The target was the taurine transporter ATP-binding subunit from Pseudomonadota.

Target sequence: MLRVQNASVFFPGRDGGVIHALDRASLDIDANSIVVALGASGCGKSTLLNAIAGFLPLSEGSITLDGRPVERPGADRGVVFQKDTLLPWKSVLDNVALGLDFAGLPLRDRRDRAMDLLRLVGLEGFAKAAPHELSGGMRQRVGIARALATDPKILLMDEPFGALDSLTREQMQELLVDVWARTGKRIFFITHSIEEALFLGTTLVVMSPRPGRIVARFDLDFVRRFAAERDVRAILSDPEFGDLHNRIRDLVHRPHHATAHRGETLQ

Starting nanobody, numbered sequentially along the chain: EVQLVESGGGLVQPGRSLTLSCAASGFTIDRDNNGWYRQAPGKQRELVAAIDGGSTKYADSVKGRFTISRDNAKNSIYLQMNSLRPEDTALYYCAAADRAMAFLLYWGQGTQVTVSS

Computed backbone of the complex, before any changes:
């Protein structure tokens, strides 16, 4: 269980004031769940992800993973960024093996496990390639493999598919579901795409900007249906999917409707 | 605020030397994962030199002429460029990993080196 309890983060402002980047956020992430945080730029979703990663200290509240405090970066939380984070002077295999540097394994064992992770993401044949030889989607697959290398309890994903074209994004979402189904990892995934959030999430939380707050929660099963039946078109054409999309769009994009919206606090 | 800032570029005559420097602020350069790239007009960015897992790598075109080094106390990396040729004319970028951010890679904005008579 990853548990965020009343987490707040303050930053210094331009005029010596205080920016409340995150205000008393509470969230639980259980085994076999994909929790998706949705919101506009500046809503605190990246601040929340960085706090869970241990890259950013909390000003108030707590984060625990299996009862132990999260206060610094650790191998039990794997991170996938939107930006290209691959080291361009290393091969694909050695980029994935870099994730195992924290594990303290012998070099041979690191490379063997890195190869298994490349097989998991469908890139075994590219182990000797340089990062610049890969497409954007392939580079993100390497990033996922590297993040899995420490055998983390949770994957933290910061808009990982945001720079990809729509077809490649769909393929990467399907890959992520396959990896989740095979590994059973907890996933915390941030996005500004309503469709992506609905498709991937077992739970969707909506965040408001400044201060960053969780303002709604939805329990979803579309990702479990996709994992079982592999029919994207049936999911996207389901009237419930369309109805939720419209409700969430209204919640996110209409501040005056957000205060009057009867459905904004769903379980 | 995280930055990598290159300096030391300029116009030089063929056969002369330059030293490029790259200083980081807001993070510590990973001692084993950093390097220099260059991009000539109309060409792809290419590796010049890197420290890769504690070993140095050089492009074939610069071996024996260029040397990468680092100064951990100044949180900086350097590229010593000797016997410069017109073909070395390019925008030079440093790149450095931040171990504390799961080896997140940062790039500088680049410094121009022009080798001509």
């Amino acid at each position: 269980m990853l548990r965020v309890q009343n987490a707040s983060v303050f930053f210094p402002g331009r005029d010596g004031g205080v920016i409340h980047a995150l205000d008393r956020a509470s969230l639980d992430i259980d085994a076999n769940s994909i929790v998706v945080a949705l919101g506009a730029s500046g809503c605190g979703k990246s601040t929340l992800l960085n706090a869970i990663a241990g890259f950013l200290p909390l000003s108030e509240g707590s984060i625990t993973l299996d009862g132990r405090p999260v206060e610094r970066p650790g191998a039990d939380r794997g991170v996938v960024f939107q930006k290209d984070t691959l080291l361009p002077w290393k091969s694909v295999l050695d980029n994935v093996a870099l994730g195992l540097d924290f594990a303290g394994l012998p070099l041979r064992d690191r490379r063997d496990r890195a190869m298994d992770l490349l097989r998991l993401v469908g890139l075994e044949g590219f182990a000797k390639a340089a990062p610049h030889e890969l497409s954007g989607g392939m580079r993100q697959r390497v990033g996922i493999a590297r993040a899995l290398a420490t055998d983390p309890k949770i994957l933290l994903m910061d808009e990982p598919f945001g720079a990809l074209d729509s077809l490649t994004r769909e393929q990467m979402q399907e890959l992520l579901v396959d990896v989740w189904a095979r590994t059973g990892k907890r996933i915390f995934f941030i996005t500004h795409s309503i469709e992506e959030a609905l498709f991937l999430g077992t739970t969707l939380v909506v965040m408001s900007p400044r201060p960053g707050r969780i303002v709604a929660r939805f329990d979803l099963d579309f990702v479990r249906r996709f994992a079982a039946e592999r029919d994207v078109r049936a999911i996207l054409s389901d009237p419930e999917f369309g109805d939720l999309h419209n409700r969430i769009r209204d919640l996110v994009h209409r501040p005056h409707h957000a205060t009057a919206h009867r459905g904004e606090t769903l379980q | 605020e995280v930055q990598l800032v290159e300096s030391g570029g300029g116009l030089v005559q063929p056969g002369r030397s330059l030293t490029l420097s790259c200083a980081a602020s807001g993070f510590t350069i990973d001692r084993d994962n950093n390097g220099w790239y260059r991009q000539a007009p109309g060409k792809q960015r290419e590796l010049v030199a890197a420290i890769d897992g504690g070993s140095t790598k050089y492009a074939d075109s610069v071996k024996g002429r260029f040397t990468i080094s680092r100064d951990n106390a100044k949180n900086s990396i350097y590229l010593q460029m000797n016997s410069l040729r017109p073909e070395d004319t390019a925008l030079y970028y440093c790149a450095a990993a931040d171990r504390a951010m799961a080896f997140l890679l940062y790039w500088g904005q680049g410094t121009q080196v022009t080798v001509s008579s």

All structures and binding effects here were computed rather than measured, and may be mistaken.

The first mutant carried valine in place of the nanobody's Ile51, a CDR2 residue that only grazed target Trp89. Predicted binding was improved. Valine made just as little contact, so the interface offered no explanation. This mutant became the template, the best design so far, on which the next swap was made and judged.

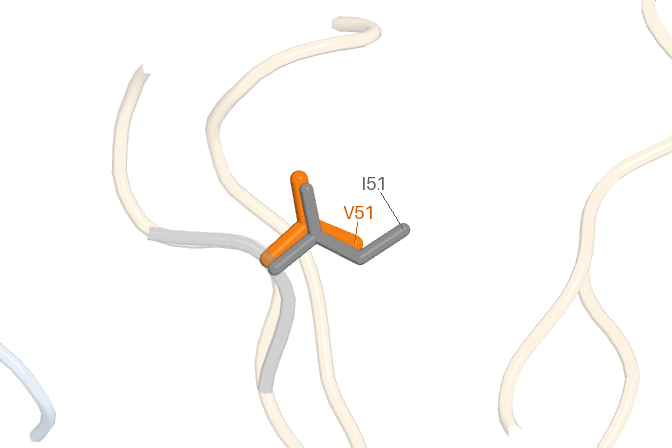
Valine in place of Ile51, with the old side chain gray and the new one orange; target residues, blue in close-ups, are too distant to appear here. Only one of the repeated predictions is pictured each time, with dashes for its possible hydrogen bonds; the text follows the consensus of the predictions, so the two can differ.

Leucine was put in place of Asn33 in CDR1, which rested against target Leu87. The modelled interface deteriorated, and the template was kept. Leucine reached both Leu87 and Leu98 of the target, but binder Phe103 and Leu104 lost their respective contacts with target Phe102 and Thr85, and binder Asp52 came near the like-charged target Asp94. These disturbances may have outweighed the contacts gained.

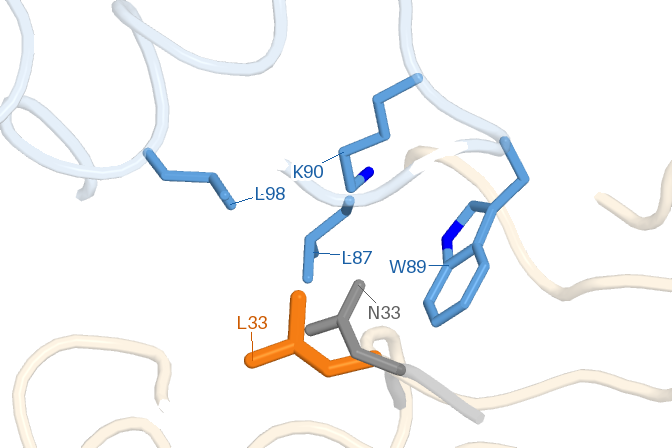
Leucine in place of Asn33, with target Leu87, Trp89, Lys90 and Leu98.

The next mutant had tyrosine in place of Asp52, a CDR2 residue that lay against target Trp89 and formed a salt bridge with target Lys90. Predicted binding was greatly reduced, and the swap was dropped. The mutant could not be placed reliably on the target, so loss of the charge pair and crowding by the ring were only plausible causes.

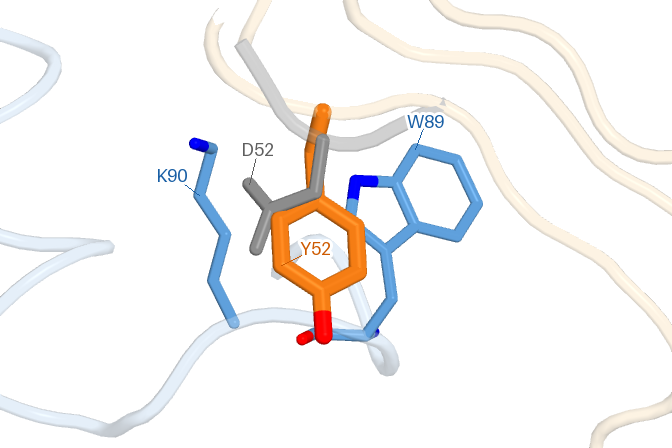
Tyrosine in place of Asp52, overlaid on the template's pose beside target Trp89 and Lys90.

In CDR3, glutamine was tried in place of Leu105, which touched target Leu87, Pro88 and Trp89. The swap was computed to be strongly unfavorable and was discarded. The nanobody shifted, with glutamine meeting target Leu87 and Leu98 and hydrogen-bonding to Arg146, while binder Lys57 lost its hydrogen bond to the target's Trp89 backbone. A polar amide probably suited leucine's nonpolar site poorly.

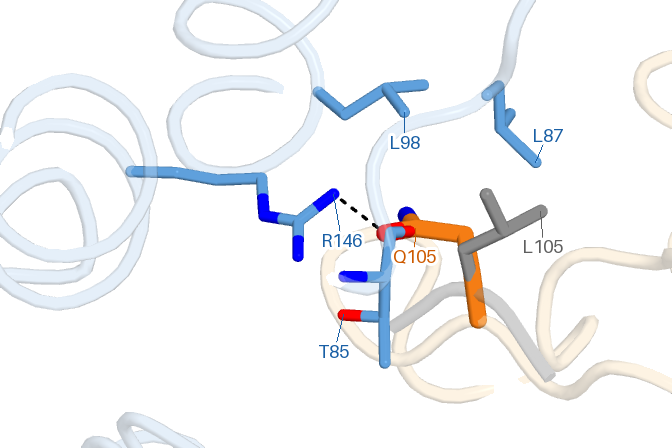
Glutamine in place of Leu105, with the template overlaid on the new pose near target Thr85, Leu87, Leu98 and Arg146.

Alanine in place of Asn34 altered a CDR1 residue in marginal contact with target Trp89. Predicted binding was reduced, so asparagine stayed. Alanine's contact was equally marginal, leaving the loss unexplained.

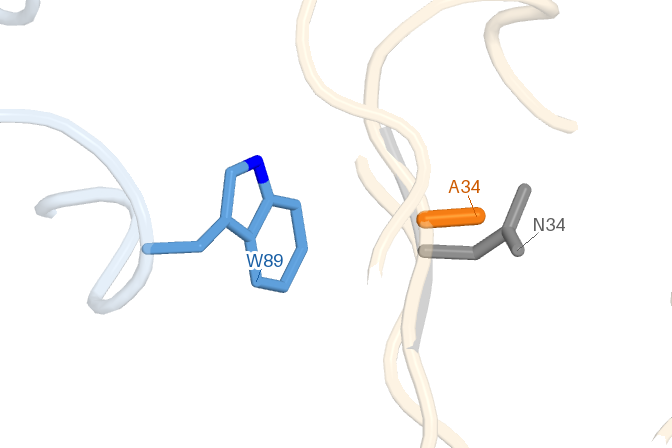
Alanine in place of Asn34, with target Trp89.

Arginine was introduced in place of Met101, which lay against target Phe55 from CDR3. The modelled interface improved, and this mutant became the template. Arginine kept the same partner. Its guanidinium group may have interacted well with the aromatic ring, although the contacts alone did not establish a reason.

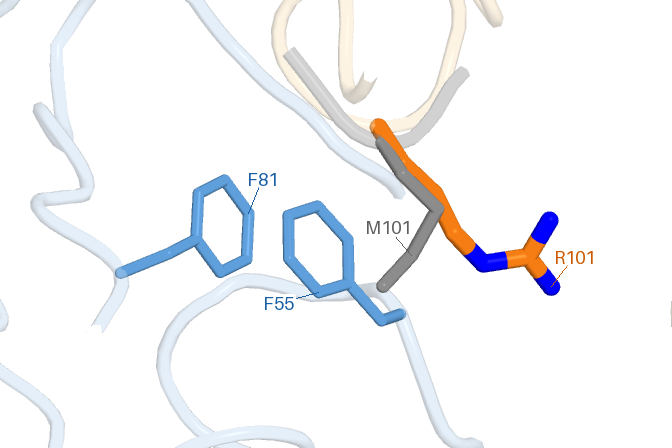
Arginine in place of Met101, with target Phe55 and Phe81.

Another CDR3 mutant carried leucine in place of Phe103, whose ring leaned on Leu98 in a target helix. Predicted binding was sharply reduced, and phenylalanine was retained. Leucine still touched Leu98, and binder Asp52 added packing against target Lys90, so no lost partner accounted for the result. A broad, flat ring perhaps filled this site better than a smaller, branched side chain.

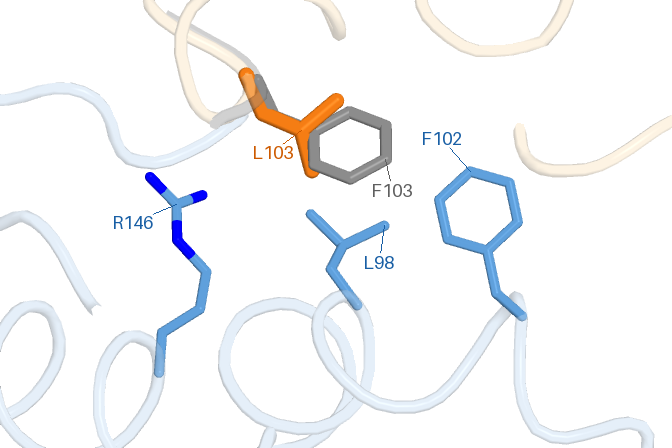
Leucine in place of Phe103, with target Leu98, Phe102 and Arg146.

Alanine went in place of Arg31, a CDR1 residue with no lasting contact with the target. Predicted binding was essentially unchanged, and the template stood. Alanine found no partner either, suggesting that this side chain contributed little to recognition.

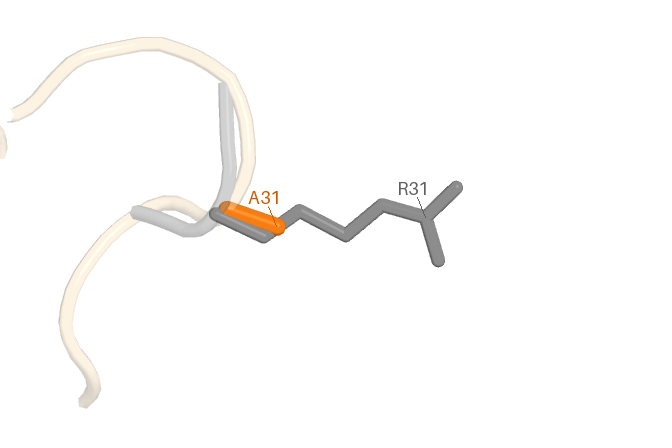
Alanine in place of Arg31, with no target residue near enough to show.

Tyrosine was then tried in place of binder Phe103, the neighbor of target Leu98. The swap was computed to be roughly neutral and was not adopted. Tyrosine preserved the Leu98 contact and added a hydrogen bond to target Asp101. The shared aromatic ring seemed to be what mattered, and the new bond may only have repaid the cost of taking the hydroxyl out of water.

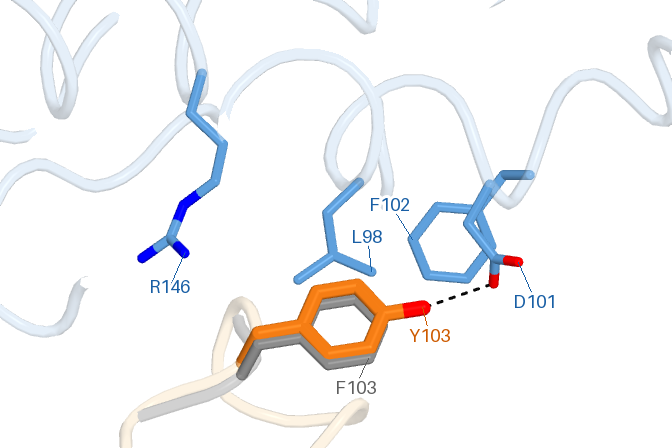
Tyrosine in place of Phe103, with target Leu98, Asp101, Phe102 and Arg146.

Tryptophan in place of Ala50 enlarged a CDR2 residue that sat against target Trp89. The modelled interface deteriorated, and alanine was kept. The new ring touched Trp89, as did binder Asn33 and Leu47, but binder Tyr37 and Ala95 lost their packing there and Lys57 its hydrogen bond. The added bulk probably disrupted the seating of the target's ring.

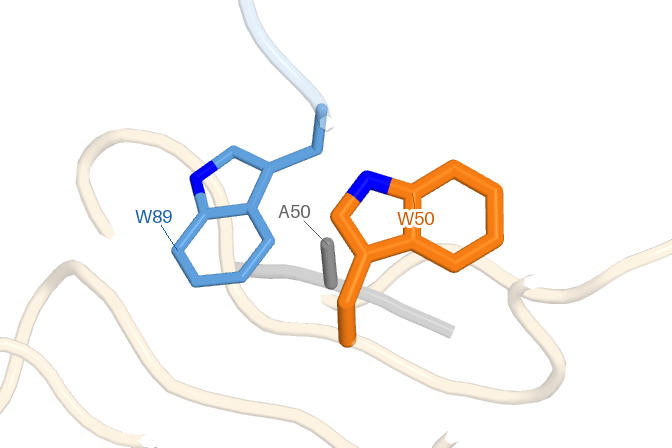
Tryptophan in place of Ala50, with target Trp89.

Valine was put in place of binder Leu105, which spanned target Leu87, Pro88 and Trp89. The result was a large reduction in predicted binding, and the swap was rejected. Valine reached only Leu87. Taken with the glutamine mutant, this suggested that the position needed leucine's length as well as its nonpolar character.

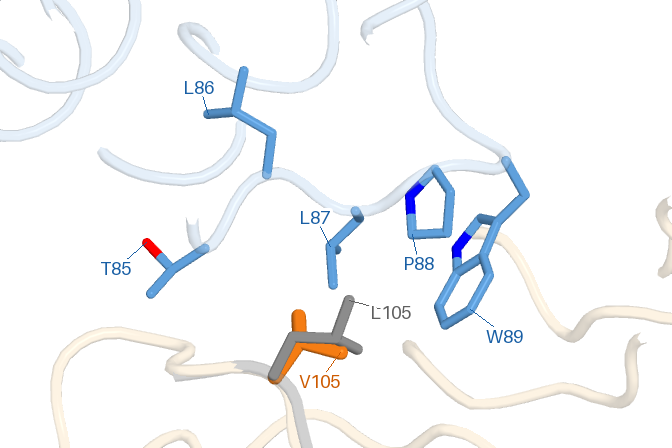
Valine in place of Leu105, with the target loop from Thr85 to Trp89.

The following mutant had leucine in place of Ala97, a CDR3 residue that just brushed target Leu87. It was computed to be unfavorable and was set aside. Leucine packed against target Leu87 and Leu98, while binder Ala102 gained target Val79 and binder Phe103 gained target Gly99 and Thr150. These additions did not explain the decline, though they may have come with strain in the loop.

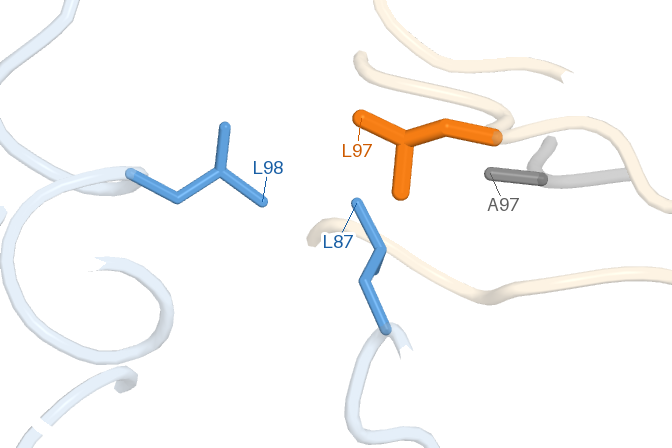
Leucine in place of Ala97, with target Leu87 and Leu98.

Asparagine in place of Gly35 added a side chain where CDR1 lightly touched target Trp89. The modelled interface deteriorated severely, so glycine remained. Asparagine pressed against Trp89, which lost its packing with binder Asp52 and Ala95 and its backbone hydrogen bond to binder Lys57. Glycine had probably left room for the target's ring.

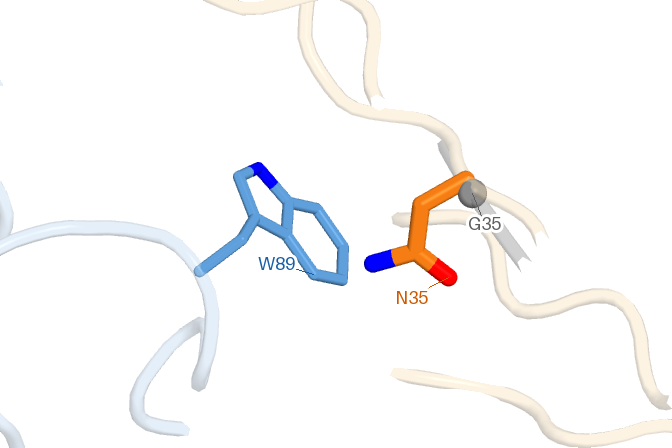
Asparagine in place of Gly35, with target Trp89.

Aspartate was introduced in place of Leu104, a CDR3 residue lying against target Phe81 and Thr85. The swap was computed to be favorable and joined the template. Aspartate kept the Phe81 contact and formed a salt bridge with target Lys83. Binder Arg101 gained a hydrogen bond to target Asn50 and packing with Phe81, and binder Ala102 met target Val79, although binder Leu105 left target Pro88. Pairing with the lysine likely helped settle the loop against this surface.

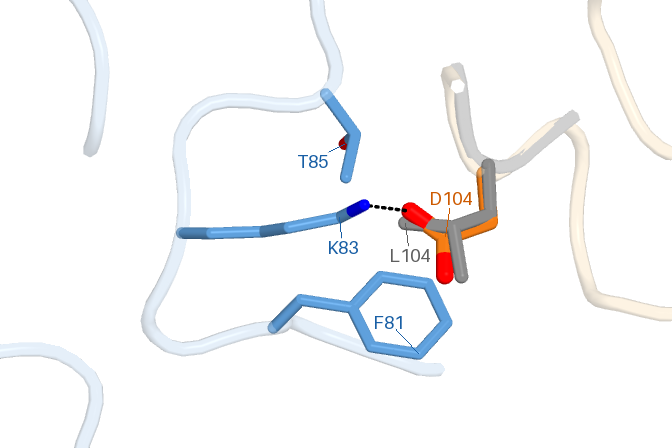
Aspartate in place of Leu104, with target Phe81, Lys83 and Thr85.

Valine was tried in place of Ala102 in CDR3, which now touched target Val79 and Phe81. Predicted binding was greatly reduced, and the template was kept. Valine met target Phe102 instead. Binder Arg101 lost its contacts with target Asn50 and Phe81, and the backbone of binder Leu105 lost a hydrogen bond to target Lys83. The branched side chain was probably too large for alanine's niche and displaced its neighbors.

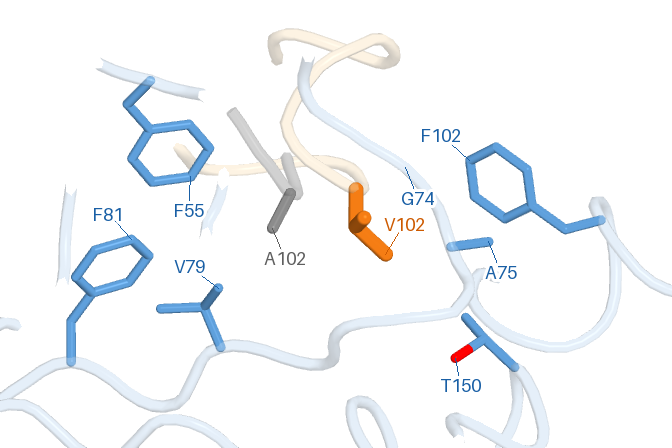
Valine in place of Ala102, with target residues including Phe55, Val79, Phe81 and Phe102.

The best design overall carried valine in place of Ile51, arginine in place of Met101 and aspartate in place of Leu104. Its predicted binding was greatly improved over the starting nanobody's, and its interface was modelled with confidence.

Final sequence: EVQLVESGGGLVQPGRSLTLSCAASGFTIDRDNNGWYRQAPGKQRELVAAVDGGSTKYADSVKGRFTISRDNAKNSIYLQMNSLRPEDTALYYCAAADRARAFDLYWGQGTQVTVSS

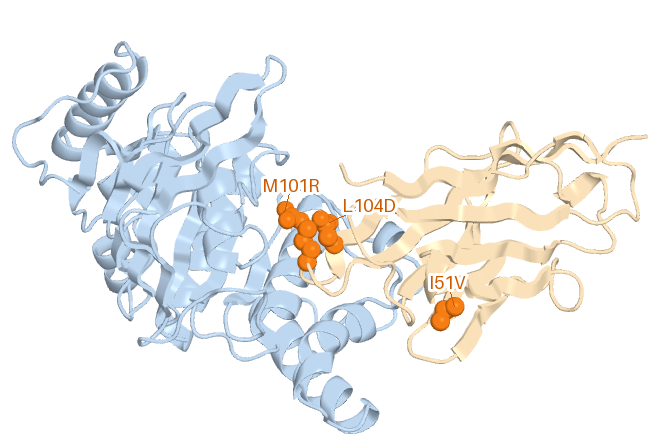
The final complex, with the target pale blue, the nanobody pale orange and the side chains that differ from the start as orange spheres.

The predictions favored a binder that left room for target Trp89. Small residues at binder positions 35 and 50 appeared to let Tyr37, Asp52 and Ala95 surround that ring while Lys57 bonded to its backbone. Charge pairs accompanied this packing: binder Asp52 with target Lys90, binder Asp104 with target Lys83, and binder Arg99, which was never varied, with target Asp101.

Along the binder's CDR3, the predictions favored arginine at 101, a small alanine at 102, an aromatic ring at 103, aspartate at 104 and leucine at 105, which finally lay against target Thr85 and Leu87. They disfavored added bulk at 35, 50, 97 and 102, leucine at 33 or 103, alanine at 34, tyrosine at 52, and a shorter or polar residue at 105. Extra contacts alone were a poor guide to predicted binding, which seemed to depend more on matching size and charge to each site.